The bacterial repressor YvoA poses a problem of mixed chemistry. At the site considered here, charged and polar side chains lie among small nonpolar patches and a glycine-rich turn, so a binder must cover the surface while compensating the polar groups it takes away from water.

Target sequence: MKARYKGIVDQFAEAIRNGEIAPGTRLPTHRHLSAQEHISLATATRVYSELEAMGLVSGETGRGTFVRERSLPAGHGVDQQTVATDVLDPEF

Starting binder: SDAEREELLEEFVETQKEILVEDFEEDIENEEIAKKVEPAQEKYKELAEKLLKKAPEKDLDSVVSYLLTRFYLSVRKIIEEVKAQQ

Computed backbone of the complex, before any changes:
């Protein structure tokens, strides 16, 4: 289980870093990734959580997971303002 | 449909449980972590229920996906914070 998710993380990370997946690209939903890779929804969540922790992607509420426009050093991996404003049509 | 939205909420809750068992089982044996994770689990369940009722059908998968990742990362943060105090 954990070894399979790492392979998927590495594939996405390489594709993002080498430009195969452009900044601003919307990635599949967790459910679509789950179906494509034949993994559980929990494993798909782990994949995207790891990519976000690496600073490669970010989530937008109701819109999905996107490749970040700029890969910054680890000190800027998660932008709290971006996360805080993406939850809804700005309402919780 | 209302039935689809209820099924997605059930899937969300079951996935939360699966995440805790698969990824965080040893960590939540720590009572301090467990006490903080429980309200976070409930918070995200309530958010999922609220957003799944309001979101357009085309956005339901994205709502679930976003909130699962937020839940996952919030649990990691709780664990890190508790361990940093020890």
């Amino acid at each position: 289980m954990k070894a399979r998710y790492k392979g998927i993380v590495d594939q996405f990370a390489e594709a993002i870093r080498n430009g195969e997946i452009a900044p601003g690209t919307r990635l599949p939903t967790h459910r679509h990734l789950s179906a494509q890779e034949h993994i559980s929804l929990a494993t798909a969540t782990r994949v995207y959580s790891e990519l976000e922790a690496m600073g490669l992607v970010s989530g937008e509420t109701g819109r999905g997971t996107f490749v970040r426009e700029r890969s910054l050093p680890a000190g800027h991996g998660v932008d709290q303002q971006t996360v805080a404003t993406d939850v809804l049509d700005p309402e919780f | 449909s209302d039935a689809e939205r209820e099924e997605l909420l059930e899937e969300f809750v079951e996935t939360q449980k699966e995440i805790l068992v698969e990824d965080f089982e040893e960590d939540i044996e720590n009572e301090e972590i467990a006490k903080k994770v429980e309200p976070a689990q409930e918070k995200y369940k309530e958010l999922a229920e609220k957003l799944l009722k309001k979101a357009p059908e085309k956005d339901l998968d994205s709502v679930v996906s976003y909130l699962l990742t937020r839940f996952y990362l919030s649990v990691r943060k709780i664990i890190e914070e508790v361990k940093a105090q020890q």

The starting design, an 86-residue helical minibinder, met the target mainly through helices 1 and 3. Each variant below changed the binder and was built on, and compared with, the running best. Nothing was measured in a laboratory: all structures and outcomes were computed predictions.

## Variant 1

The changes were V to A at position 21, D to Q at 59, S to D at 62 and L to Y at 68. In helix 3, S62 had touched target G62 and R63, and L68 target L41 and T45; the others made little contact. Predicted binding improved, and all four were carried forward. Binder D62 formed a salt bridge with target R26, and Y68 lay against target H30 and T45. Either may have helped, although binder D61 lost its bridge to target R31.

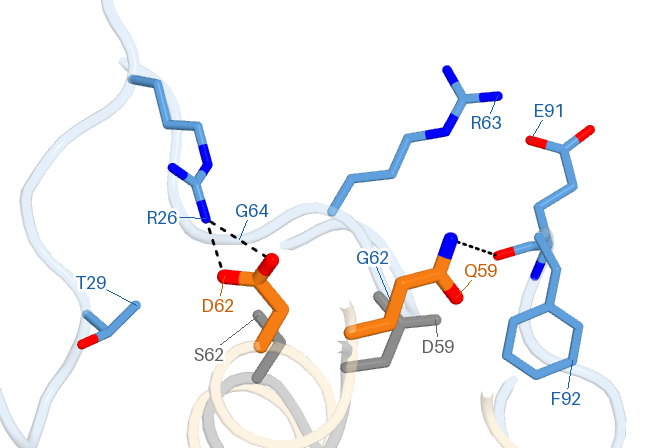
S to D at 62 and D to Q at 59 (old side chains gray, new orange), with target R26, G62 and R63 in blue. The close-ups each come from a single predicted structure, whose polar contacts are dashed; only those that persist from model to model count as bonds in the text.

## Variant 2

Next came E to R at position 22, K to F at 54, D to A at 62 and T to N at 69. The first two sites had only grazed the target; D62 had paired with target R26, and T69 had hydrogen-bonded to target H30. Predicted binding was reduced. Binder R22 gained hydrogen bonds to target S40 and T43 and N69 kept its partner, while A62 lost the salt bridge. No single cause was isolated.

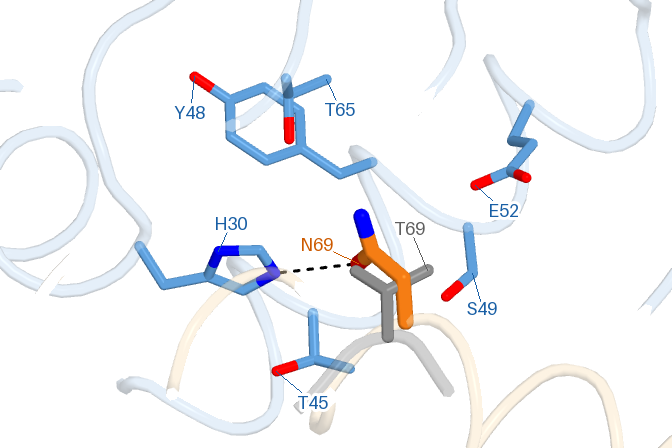
T to N at 69, with target H30, T45 and S49.

## Variant 3

D to R at position 2, I to A at 79 and E to V at 81 replaced residues without lasting target contacts. The modelled interface improved, making this the running best. The new residues also stayed clear of the target, and a gained contact between binder D62 and target G64 hardly explained the result.

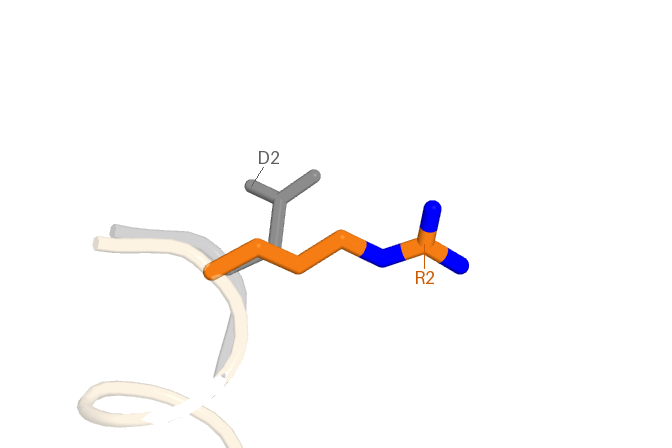
D to R at 2, with no target residue close enough to draw.

## Variant 4

This variant combined K to Y at position 43, Y to R at 44 and R to W at 76. Only R76 had held a partner, target E50. Predicted binding was unchanged, and the changes were not kept. Binder Y43 and R44 reached target D86, while W76 rested on target E50 and A53, perhaps offsetting the lost salt bridge.

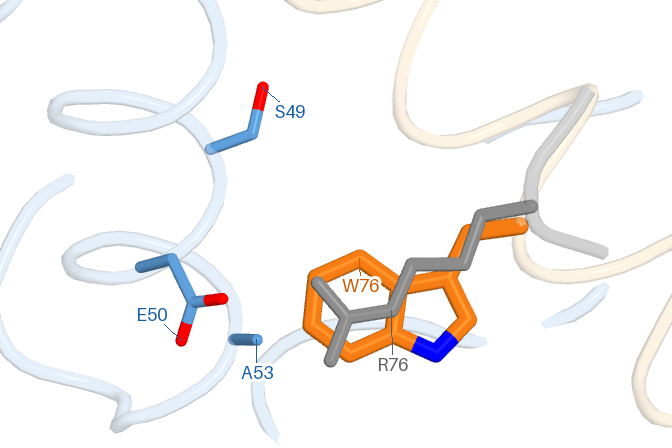
R to W at 76, with target S49, E50 and A53.

## Variant 5

Q to M at position 16 and E to R at 32, both outside the interface, accompanied D to N at 62, the partner of target R26. The set was predicted to be neutral and was left behind. Binder N62 touched only target R63, suggesting that the salt bridge was dispensable.

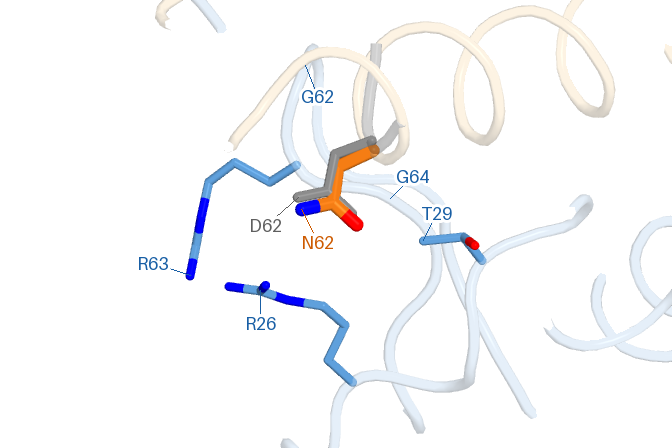
D to N at 62, with target R26 and R63.

## Variant 6

The changes were Y to H at position 44, L to F at 47, S to L at 65 and T to N at 69. Only S65 and T69 had engaged the target, hydrogen-bonding to its H30. The modelled interface deteriorated sharply. Binder L65 packed against target H30 and Y48, and N69 turned to target S49. Covering the histidine while removing its polar partners was plausibly costly.

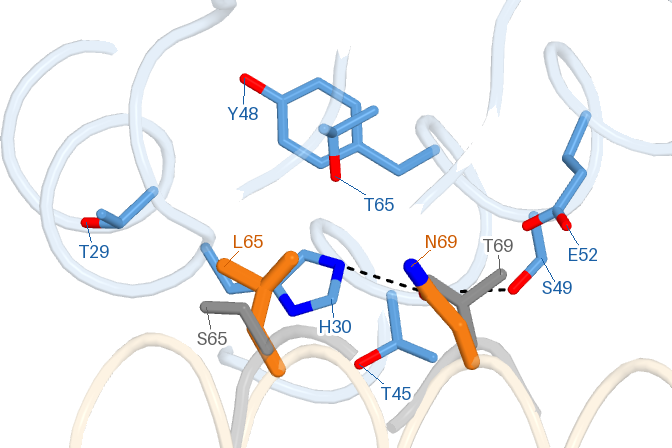
S to L at 65 and T to N at 69, with target H30, Y48 and S49.

## Variant 7

A lone change, E to M at position 11, replaced a helix 1 residue that had bridged to target R31 and touched target L41. It was predicted to be deleterious. Methionine only brushed those residues, probably because, despite its similar length, it has no charge to attract arginine.

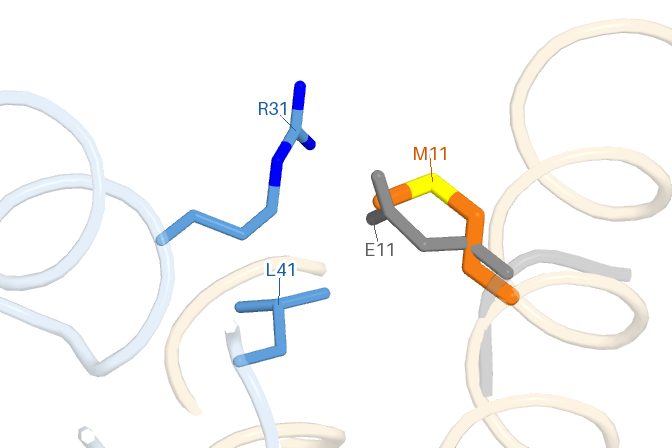
E to M at 11, with target R31 and L41.

## Variant 8

Helix 3 received D to Y at position 61, L to D at 73 and R to S at 76. Their target partners had been, respectively, T29 and R31; S49, E52 and V78; and E50. Predicted binding was greatly reduced. Binder Y61 hydrogen-bonded to target R31, but S76 lost contact and D73 sat near target E52. Adding an acid and removing a base probably suited this acidic patch poorly.

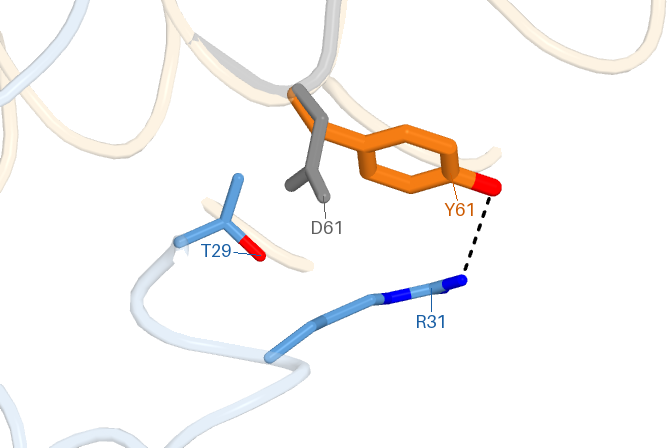
D to Y at 61, with target T29 and R31 and the old binder overlaid on the new pose.

## Variant 9

S to D at position 65 altered a helix 3 residue that had hydrogen-bonded to the side chain and backbone of target H30. The change was predicted to be beneficial and joined the running best. Aspartate kept the bond to that backbone and packed against target T29 and H30, while binder D61 regained its salt bridge to target R31. The gain may have come from this local rearrangement.

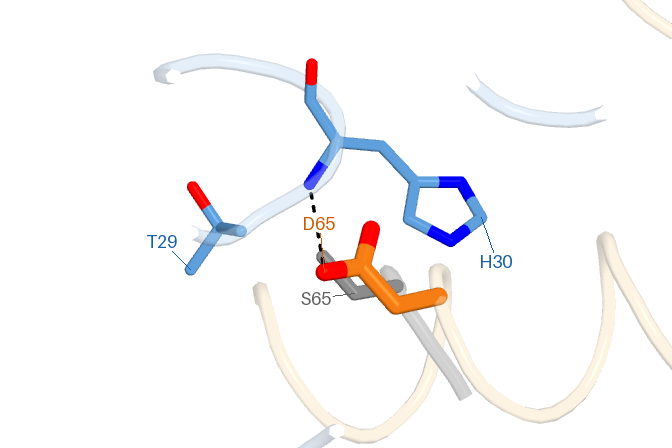
S to D at 65, with target T29 and H30.

## Variant 10

D to N at position 23 came with two reversions, D to S at 65 and Y to L at 68. Binder D23 had paired with target R46, and both others had touched target H30. A weaker binder was expected. Binder N23 kept a hydrogen bond in place of the salt bridge, and L68 left target H30 for L41. Undoing the change at 65 probably contributed.

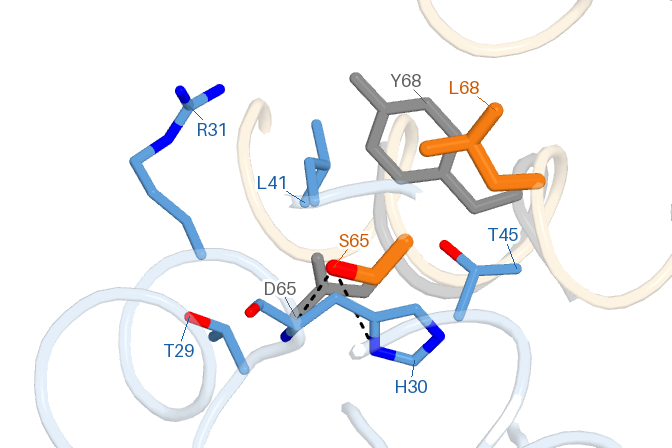
D to S at 65 and Y to L at 68, with target H30, L41 and T45.

## Variant 11

The changes were I to L at position 19, D to A at 23 and K to Y at 77. Binder I19 had covered target A42 and T45, D23 had bridged to target R46, and K77 was peripheral. Predicted binding was reduced. Leucine kept the same partners whereas alanine had none, making the lost charge pair the likeliest cause.

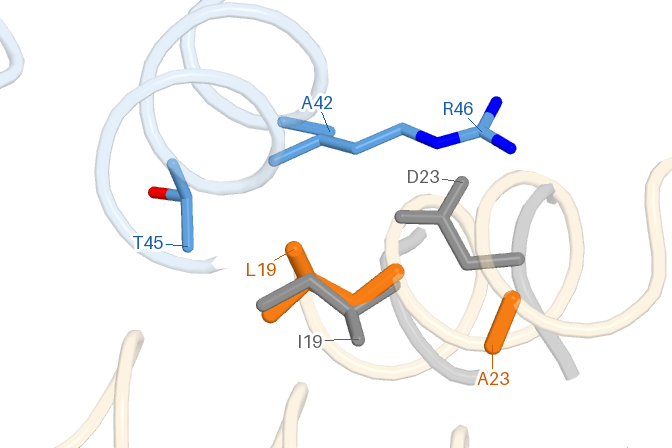
I to L at 19 and D to A at 23, with target A42, T45 and R46.

## Variant 12

Y to M at position 44, previously out of contact, joined D to A at 61 and Y to N at 68. Binder D61 had paired with target R31, and Y68 had covered target H30 and T45. The modelled interface deteriorated. Although M44 reached target V83, A61 lost the salt bridge and N68 retained only target T45; either loss could have mattered.

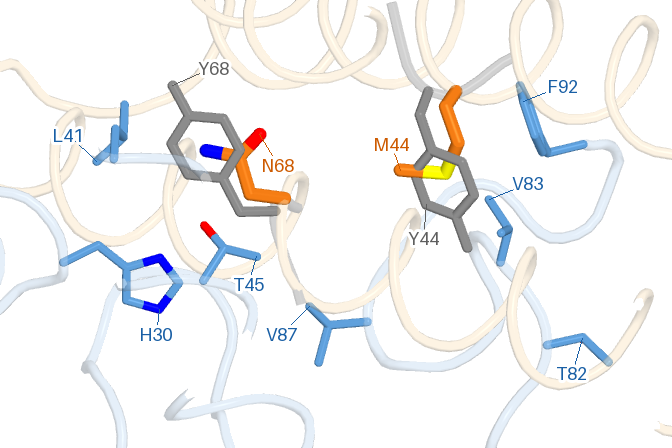
Y to N at 68 and Y to M at 44, with target H30, T45 and V83.

## Variant 13

This variant carried E to N at position 11, E to M at 18, D to F at 65 and T to L at 69. Binder E11 had held target R31, and D65 target T29 and H30; the others made glancing contacts. A much weaker binder was expected. No reliable binding arrangement emerged, so contacts could not explain the loss.

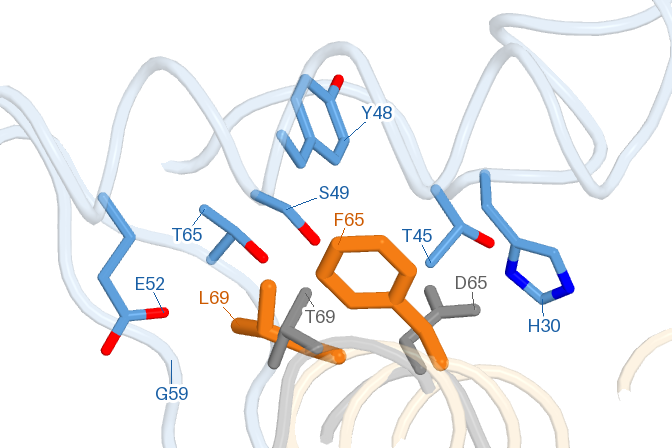
D to F at 65 and T to L at 69, with target H30, Y48 and S49.

## Variant 14

D to N at position 23 and D to S at 65, the partners of target R46 and H30, were now combined with V to E at 81, outside the interface. Predicted binding was greatly reduced. Binder N23 hydrogen-bonded to the backbone of target A42, while the salt bridges from positions 23 and 61 disappeared, a plausible source of the decline.

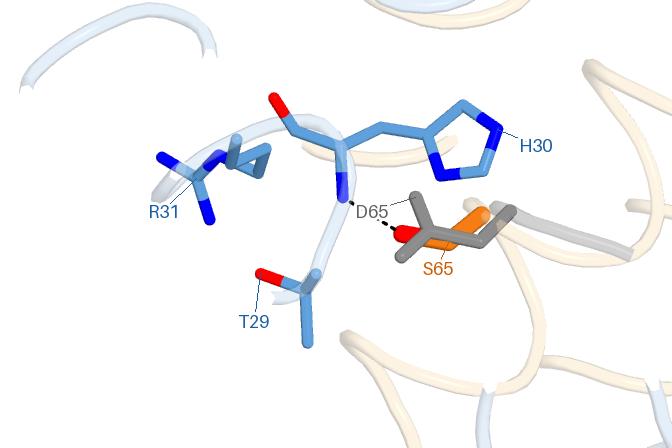
D to S at 65, with target T29, H30 and R31.

## Variant 15

L to K at position 47 replaced a helix 2 residue that by then had no persistent target contact. It was predicted to be deleterious. Lysine touched target F92, while binder R70 lost its bridge to target E52 and D62 its packing on target G62 and R63. The new charge may have disturbed how helix 3 sat.

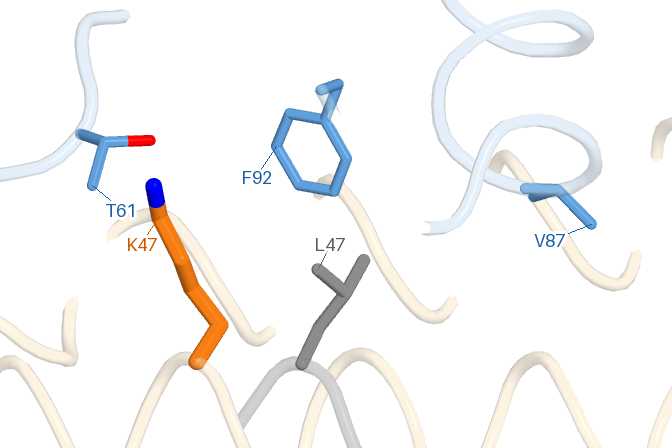
L to K at 47, with target T61, V87 and F92.

## Variant 16

The changes were E to D at position 11, E to M at 22, Y to I at 44 and R to Y at 76. Binder E11 and R76 had bridged to target R31 and E50, E22 had a backbone hydrogen bond with target K2, and Y44 had no partner. The modelled interface deteriorated severely. Binder M22 and I44 found target A42 and A84, but both bridges vanished. Aspartate at 11 was probably too short to reach.

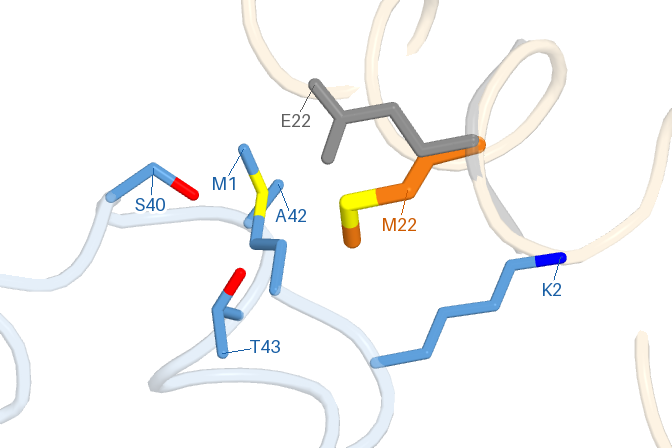
E to M at 22, with target K2, S40 and A42.

## Variant 17

This variant combined K to E at position 35, K to R at 43, Q to Y at 59 and D to S at 65. The firm contacts had been K43 with target V87 and D65 with target T29 and H30. Predicted binding was reduced. Binder R43 lost contact and Y59 reached target F92. The return to serine was a likely contributor, despite its additional hydrogen bonding to target H30.

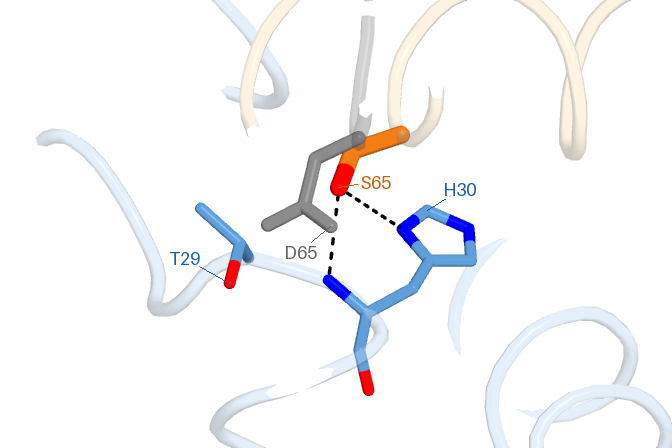
D to S at 65, with target T29 and H30.

## Variant 18

E to N at position 14 and K to A at 77, both peripheral, accompanied D to S at both 62 and 65, the partners of target R26 and H30. The set was predicted to be deleterious. The serines hydrogen-bonded to those same partners, but positions 61 and 62 lost their salt bridges. Less negative charge near the target's arginines may have been responsible.

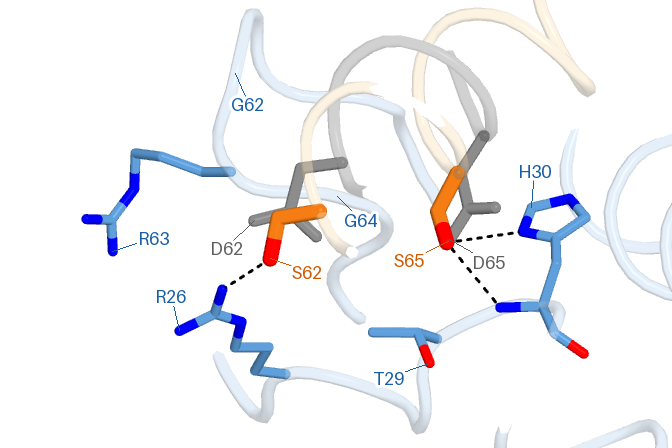
D to S at 62 and 65, with target R26, H30 and R63.

## Variant 19

The changes were E to P at position 11, E to H at 22 and R to Y at 70, whose target partners had included R31, K2 and E52, respectively. Predicted binding was greatly reduced. The binder shifted, those interactions disappeared, and Y70 hydrogen-bonded to the backbone of target G59. Proline may also have distorted helix 1.

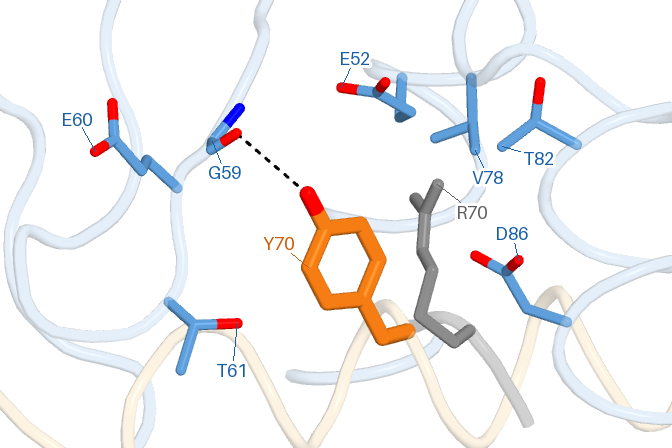
R to Y at 70, with target E52, G59 and T61.

## The resulting design

Variant 9, which included the changes of variants 1 and 3, was the overall best and was expected to be a much stronger binder than the starting design.

Final sequence: SRAEREELLEEFVETQKEILAEDFEEDIENEEIAKKVEPAQEKYKELAEKLLKKAPEKQLDDVVDYLYTRFYLSVRKIAEVVKAQQ

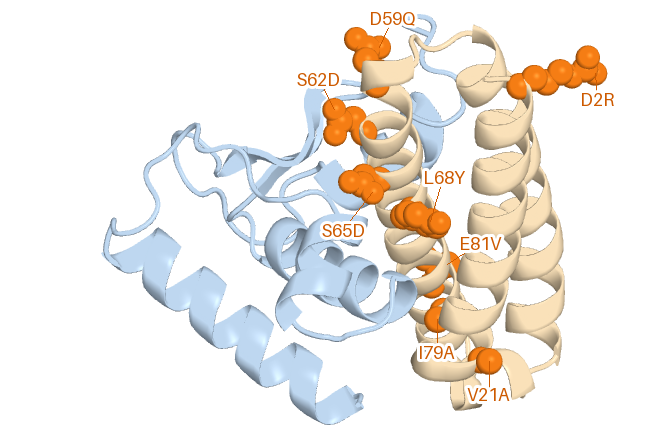
The final complex, with the target pale blue, the binder pale orange and side chains that differ from the start as orange spheres.

The predictions favored charges matched to each part of the target: binder E11 and D61 for target R31, D23 for target R46, and R70 and R76 for target E52 and E50. Single changes gave the clearest evidence, favoring glutamate over methionine at 11, aspartate over serine at 65 beside target H30, and leucine over lysine at 47. Other preferences rested on combined changes, and the salt bridges from 62 and 76 were each lost in a neutral variant.

Among these charges, the modelled interface used uncharged packing: binder T15 and I19 around target A42, Y68 and Y72 around target T45, Y66 along target G59 to T61, and L73 against target S49 and E52. The predictions favored keeping these side chains, and disfavored combinations that put a bulky nonpolar residue at 65, placed an acid at 73, or removed the acid at 23 or 61.